# Mutating a minibinder against a flowering-plant Smr domain-containing protein

The target is an Smr domain-containing protein from Mesangiospermae, possibly just one domain of it: MSCIFDSLILLVGMLMERCTWQARQAYLIGNKALAKELSIKGQAYNSQMKAAHEKAREAIYRQRNPGSLQRGSDRLIDLHGLHVSEAIHILKVELGSLRGMARASGERMQVMVCVGTGHHTKGSRTARLPIAVEQFLLDEGLHYTQPQPGLLRVAVY

The starting minibinder has 72 residues: SKRKLRRAQRRIRRHTRFIKYNPVSPVGILNATKEVRRIVQDLKNDPDVSDDDVTKIFDTAEDFIITVLAKL

This is the structural model for those sequences.
Amino acid sequence: MSCIFDSLILLVGMLMERCTWQARQAYLIGNKALAKELSIKGQAYNSQMKAAHEKAREAIYRQRNPGSLQRGSDRLIDLHGLHVSEAIHILKVELGSLRGMARASGERMQVMVCVGTGHHTKGSRTARLPIAVEQFLLDEGLHYTQPQPGLLRVAVY
Amino acid sequence: SKRKLRRAQRRIRRHTRFIKYNPVSPVGILNATKEVRRIVQDLKNDPDVSDDDVTKIFDTAEDFIITVLAKL
């Protein structure tokens, strides 16, 4: 799955580079209308790049969390190794879905969130993920416990 | 060079139509994407192909990208 998105990202990048080069050439020769048209086209390629990255993020999440949409007291959301912004986006989507289910059923739900400890990662990226996730949960007013390092149990209602 | 462009467009559009109208495995999508990238790169680097024709192949490849993203 990730190889597909890598290939797509490379293809879109080729399109973007050519479009950027063409826009610069049009600007240098004074054809401002063409330069504007090519700039708009470059913006379209940038949007396609963002879409490819979003699909890659979703695919990685689905591969790690095949049962994340099932009802149950111990669902797992595995965010370890993700960039903070990616992890928070996934949390917003998943916790929103769980809150909806909890309100529709009248049940309180629990979910396990794996943020990792930073043991196997490089630099500060992983160390920032646990902090960012805990801050997000506090900002949302969600109660949580930490039954073991790198794993959070979140109450959703 | 117009003949090269039309052949390349037809090949890319074949992949686009196949992905659009058929169930496609992840491997099938990967292979199609690699082939489209190769076709674009070959035309882009061909000295007999005009800048306008390279732009047209890029437009055709954009249709492929949109189709694949909708399928994933």

The site is helical. Target L8, L11, V12, M14 and L15 form a hydrophobic strip that binder helices 2 and 3 cover. Helix 3 also reaches a more polar border made of target R18, Q22, K41, Y45 and Q48.

All structures and outcomes here are computed predictions, not bench measurements. Each round mutates the current lead, initially the starting design.

## Round 1: K34→L

Basically, K34→L leaves predicted binding where it is. The helix 2 lysine only grazes target S7, while leucine contacts target P147 and Q148. Binder V27 also finds new partners, but binder L30 loses target C3, and the reshuffle brings no net benefit. K34 stays.

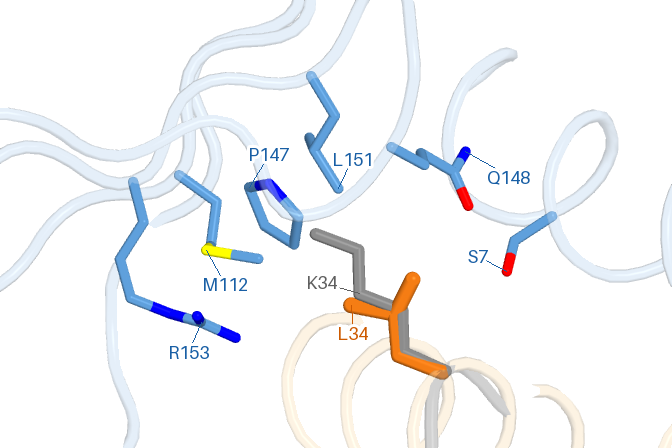
K34→L near target S7, P147 and Q148, with the old binder overlaid on the new pose (old side chain gray, new orange, target residues blue). Only one of the repeated predictions is pictured each time, with dashes for its possible hydrogen bonds; the discussion ignores those that don't recur across predictions.

## Round 2: F58→L and L72→A

Flag on F58→L with L72→A: a predicted affinity loss. In the current lead, F58 on helix 3 rests against target L15 and R18, and the terminal L72 against target F5. The variant cannot be placed reliably. Lost hydrophobic bulk is a plausible cause, though neither mutation can be singled out. Both are dropped.

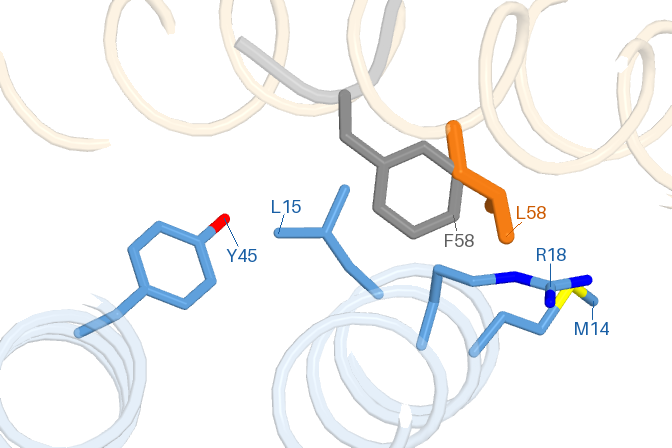
F58→L beside target M14, L15, R18 and Y45.

## Round 3: L30→F

The L30→F variant is predicted to bind about as tightly as the current lead. Either side chain reaches from helix 2 to target C3 and I4, so the ring seems to add little. L30 stays.

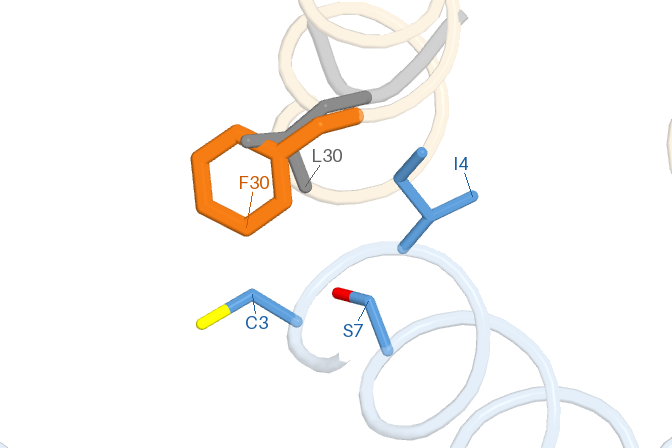
L30→F beside target C3, I4 and S7.

## Round 4: I65→R

Computed against the current lead, I65→R is roughly flat for binding. The helix 3 isoleucine contacts target L11, V12 and Q48. Arginine lies against V12 and L15 and hydrogen-bonds to Q48, while binder D51 and D59 lose their salt bridges. Its long aliphatic stem may stand in for isoleucine. I65 stays.

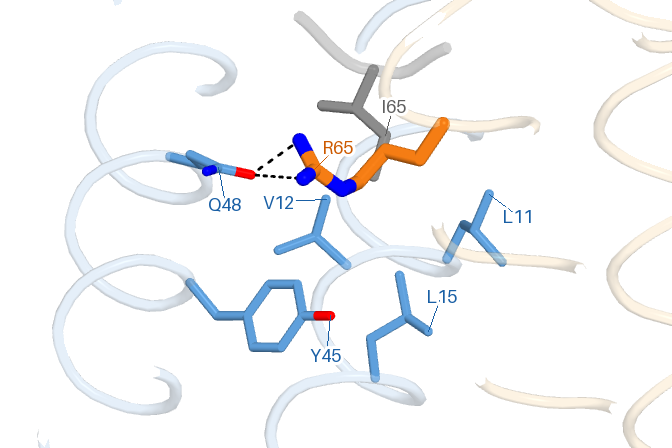
I65→R among target L11, V12, L15 and Q48.

## Round 5: D59→Q and E62→L

Basically, D59→Q with E62→L pushes predicted binding downward. On helix 3, D59 forms a salt bridge with target K41, and E62 touches target Y45 and hydrogen-bonds to Q48. The variant has no dependable pose. Removing both acids may cost those polar interactions, but their separate effects are unknown. Neither mutation is kept.

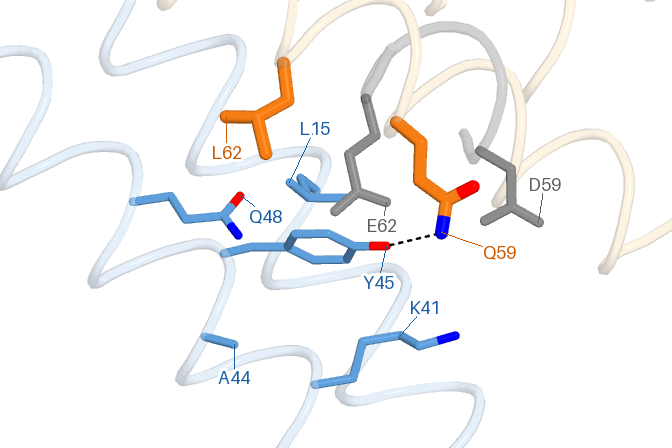
D59→Q and E62→L near target K41, Y45 and Q48.

## Round 6: E62→Q

The call on E62→Q: little expected change in affinity. Glutamine keeps the packing against target Y45 and Q48 but gives up the hydrogen bond to Q48. That suggests neither this bond nor the charge is essential. The current lead is unchanged.

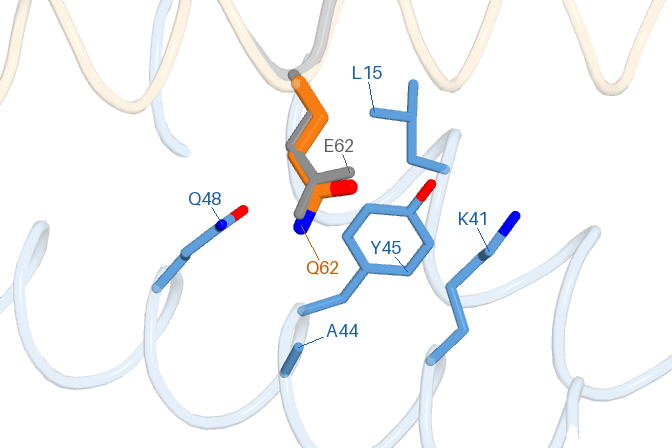
E62→Q near target K41, Y45 and Q48.

## Round 7: K44→M and I66→N

The variant carrying K44→M and I66→N is predicted to bind far more tightly than the current lead. On helix 2, K44 has no steady partner, whereas methionine lies against target M14, L15 and R18, with a backbone hydrogen bond to R18. On helix 3, I66 only brushes target Q48, whereas asparagine hydrogen-bonds to it.

Both make chemical sense: a flexible nonpolar chain extends coverage of the strip, and an amide pairs with an amide. Binder V40 also gains target L15, although binder E62 loses contacts with target Y45 and Q48. The credit belongs to the pair, and both carry forward.

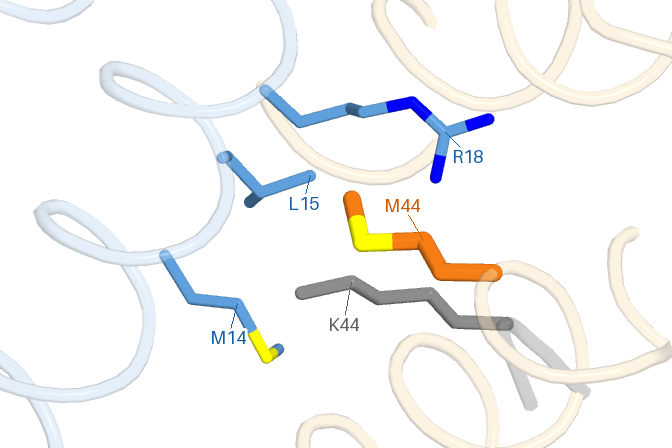
K44→M beside target M14, L15 and R18.

## Round 8: I57→L

Computed against the current lead, I57→L is positive for binding. Neither residue at this helix 3 position makes steady contact with the target. Binder T55 gains target L38, which may reflect a shift in how the helix sits, but direct contacts don't explain the gain. L57 carries forward.

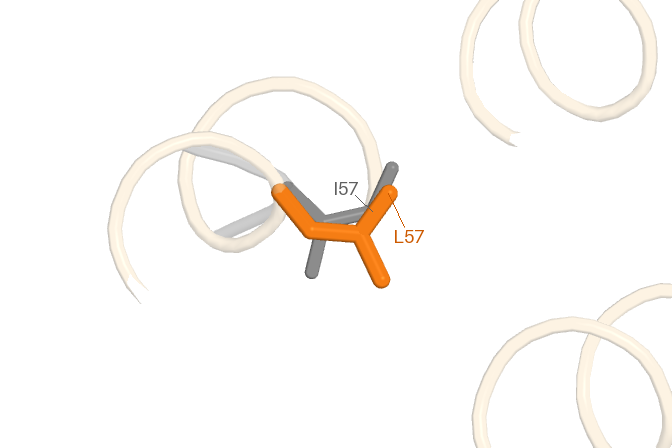
I57→L, with no target residue close enough to draw.

## Round 9: A61→F

Basically, A61→F pushes predicted binding sharply downward. Both residues touch target L15 from helix 3, but with phenylalanine, binder M44 loses target L15, T55 loses target L38 and F58 loses target Q22. The ring probably crowds a spot sized for a methyl group. A61 stays.

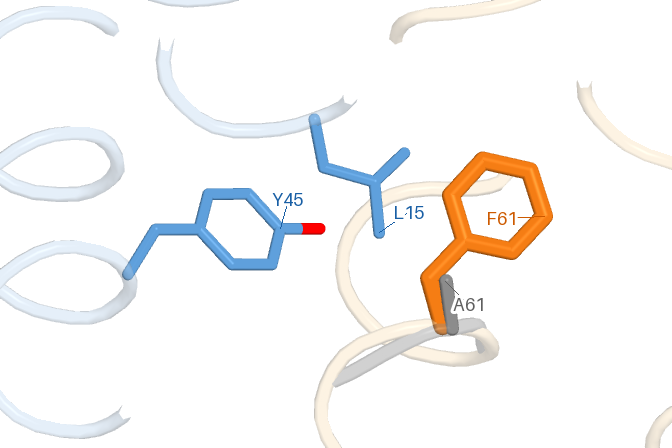
A61→F near target L15 and Y45, with the old binder overlaid on the new pose.

## Round 10: I65→A

Flag on I65→A: a large predicted affinity loss. In the current lead, I65 nestles among target L8, L11, V12, Y45 and Q48. Alanine hardly reaches that surface, and binder V40 and M44 both lose target L15. The truncation likely leaves a cavity in the middle of the interface. I65 stays.

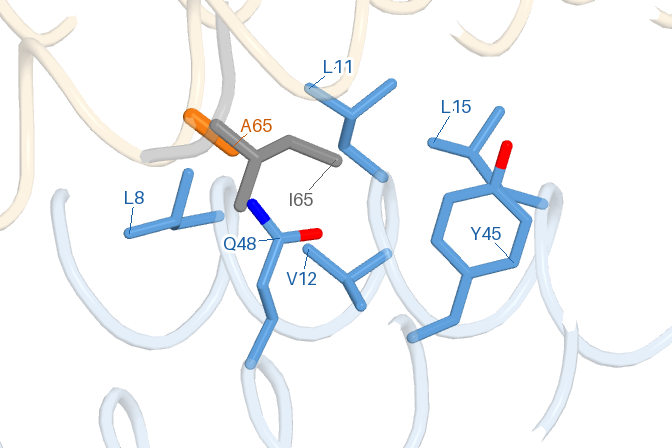
I65→A among target L8, L11, V12, Y45 and Q48.

## Round 11: F58→Q and D59→P

The variant with F58→Q and D59→P is modelled as binding far less tightly than the current lead. F58 now spans target L15, R18, C19, Q22, L38, K41 and Y45, a surface glutamine only skims. Proline loses the salt bridge to target K41 and, lacking a backbone NH, may distort helix 3. Either could be responsible, and both are dropped.

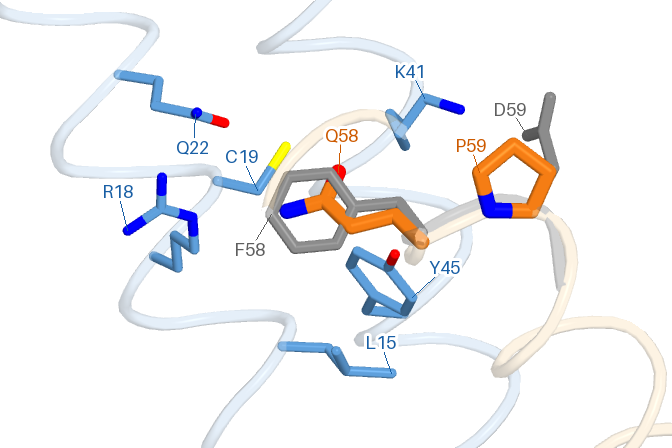
F58→Q and D59→P near target L15, R18, K41 and Y45, with the old binder overlaid on the new pose.

## Round 12: V36→I

Computed against the current lead, V36→I is strongly negative for binding. Both residues contact target L11 from helix 2. Binder R37 gains contacts, but V40 and M44 come off target L15 and T55 off target L38. The extra carbon may nudge a snug helix out of place, since the local contact alone doesn't explain the loss. V36 stays.

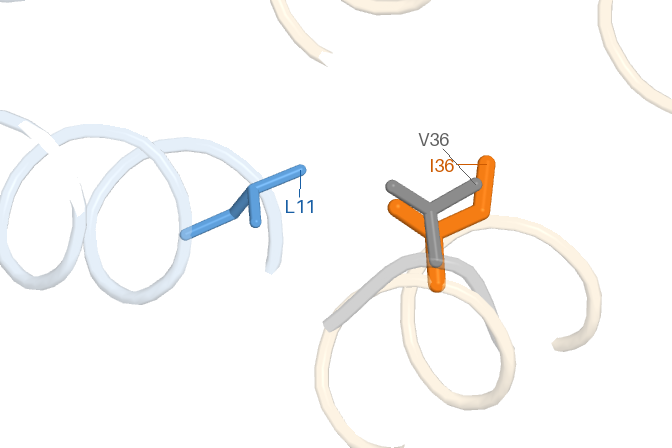
V36→I beside target L11.

## Round 13: L72→V

Basically, L72→V moves predicted binding neither way. Leucine touches target I4 and F5, while valine keeps F5 and makes a backbone hydrogen bond to target K55. The chain end appears to tolerate this modest trim. L72 stays.

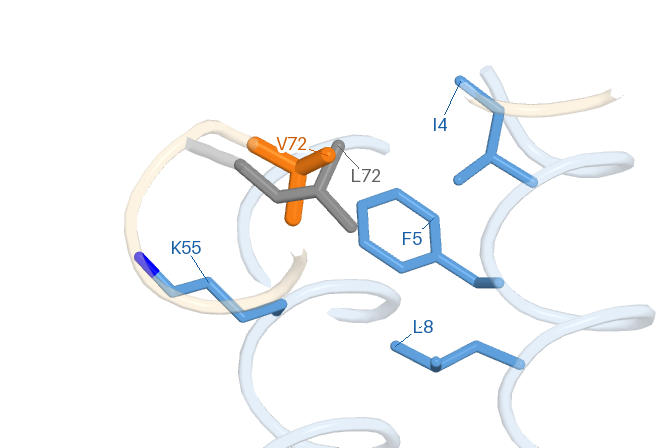
L72→V near target I4, F5 and K55.

## Round 14: I65→Y

Flag on I65→Y: an expected drop in affinity. Tyrosine keeps target L8, V12 and Q48, adds A52 and hydrogen-bonds to the Q48 backbone, but gives up L11 and Y45. Binder V40 and M44 again lose target L15. A rigid ring seems to fit here less well than isoleucine, which stays.

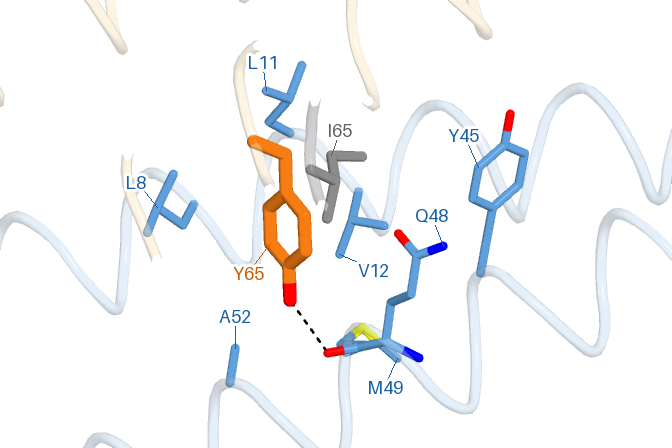
I65→Y among target L8, L11, V12, Q48 and A52.

## Round 15: E62→Y

The E62→Y variant is predicted to bind more tightly than the current lead. At this stage E62 forms a salt bridge with target K41 and touches Y45. Tyrosine gives up that bridge and lies across target A44, Y45 and Q48, keeping a backbone hydrogen bond to Q48. Broader packing apparently outweighs the charge pair, perhaps because binder D59 still engages target K41. Y62 carries forward.

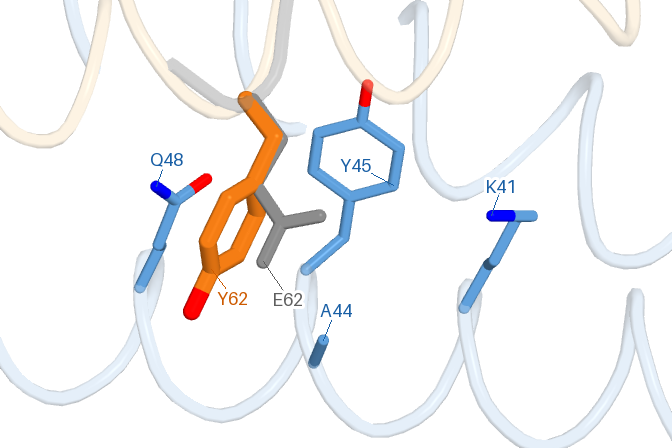
E62→Y beside target K41, A44, Y45 and Q48.

## Round 16: Y62→N and I65→S

Computed against the current lead, Y62→N with I65→S is strongly negative for binding. Asparagine touches target Y45 and hydrogen-bonds to Q48 but loses A44. Small, polar serine scarcely reaches target L8, V12 and Q48. The resemblance to I65→A makes position 65 a suspect, though this round doesn't isolate it. Neither mutation is kept.

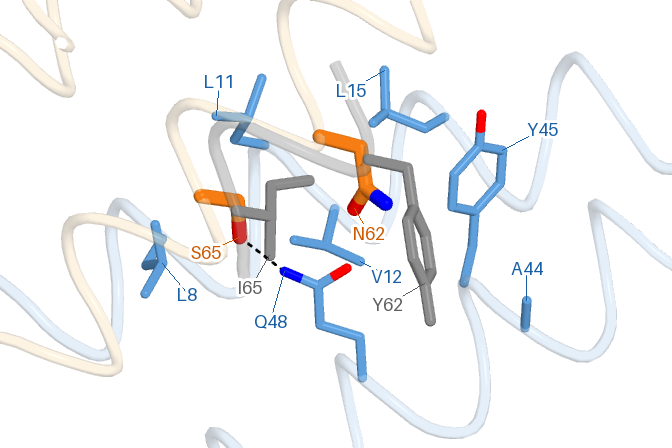
Y62→N and I65→S near target L8, V12, A44, Y45 and Q48.

## Round 17: T33→M

Basically, T33→M leaves predicted binding about level. Threonine on helix 2 contacts target S7 and L8, and methionine adds I4. Meanwhile binder I65 loses target L8 and Y45, so the changes may cancel. T33 stays.

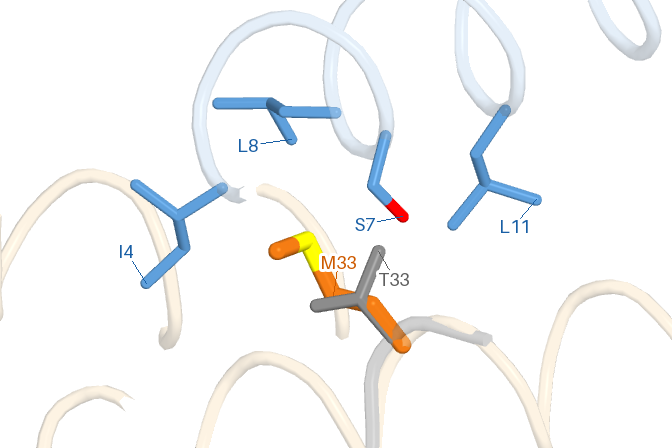
T33→M beside target I4, S7, L8 and L11.

## The final design

The best design carries K44→M, I57→L, E62→Y and I66→N, and is predicted to bind far better than the start, with a confidently modelled interface: SKRKLRRAQRRIRRHTRFIKYNPVSPVGILNATKEVRRIVQDLMNDPDVSDDDVTKLFDTAYDFINTVLAKL

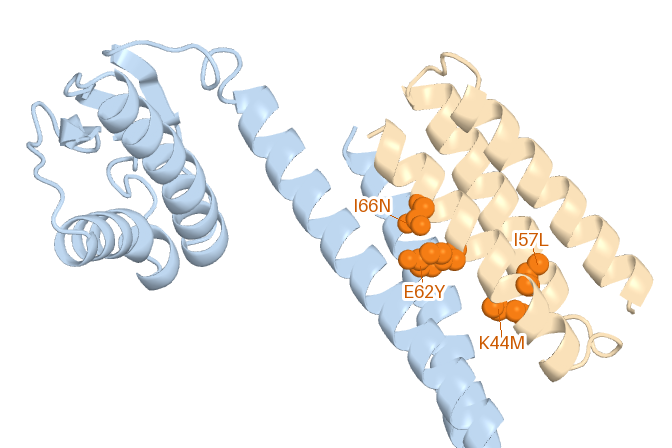
The final complex, with the target pale blue, the binder pale orange and the side chains that differ from the start as orange spheres.

## What this target wants

The predictions favor close nonpolar coverage of the target strip from L8 to L15, supplied by binder V36, V40, M44, F58, A61 and I65. Position 65 needs aliphatic reach: isoleucine fits, flexible arginine is tolerated in the starting design, and alanine and tyrosine fall short. Phenylalanine looks worth keeping at 58, though it is only ever replaced alongside another mutation.

Along the border, the favored design has tyrosine at 62 against target A44, Y45 and Q48, and acids at 51 and 59 facing target R18 and K41. Binder M44 and N66 are supported as a pair, and L57 seems to help indirectly. The single swaps at binder 30, 33, 34 and 72 make little difference.

Avoid extra bulk at binder 36 and 61, and short side chains at 65. Keep an eye on target L15 too, because helix 2 losing contact with it is a recurring feature of the variants predicted to bind worse.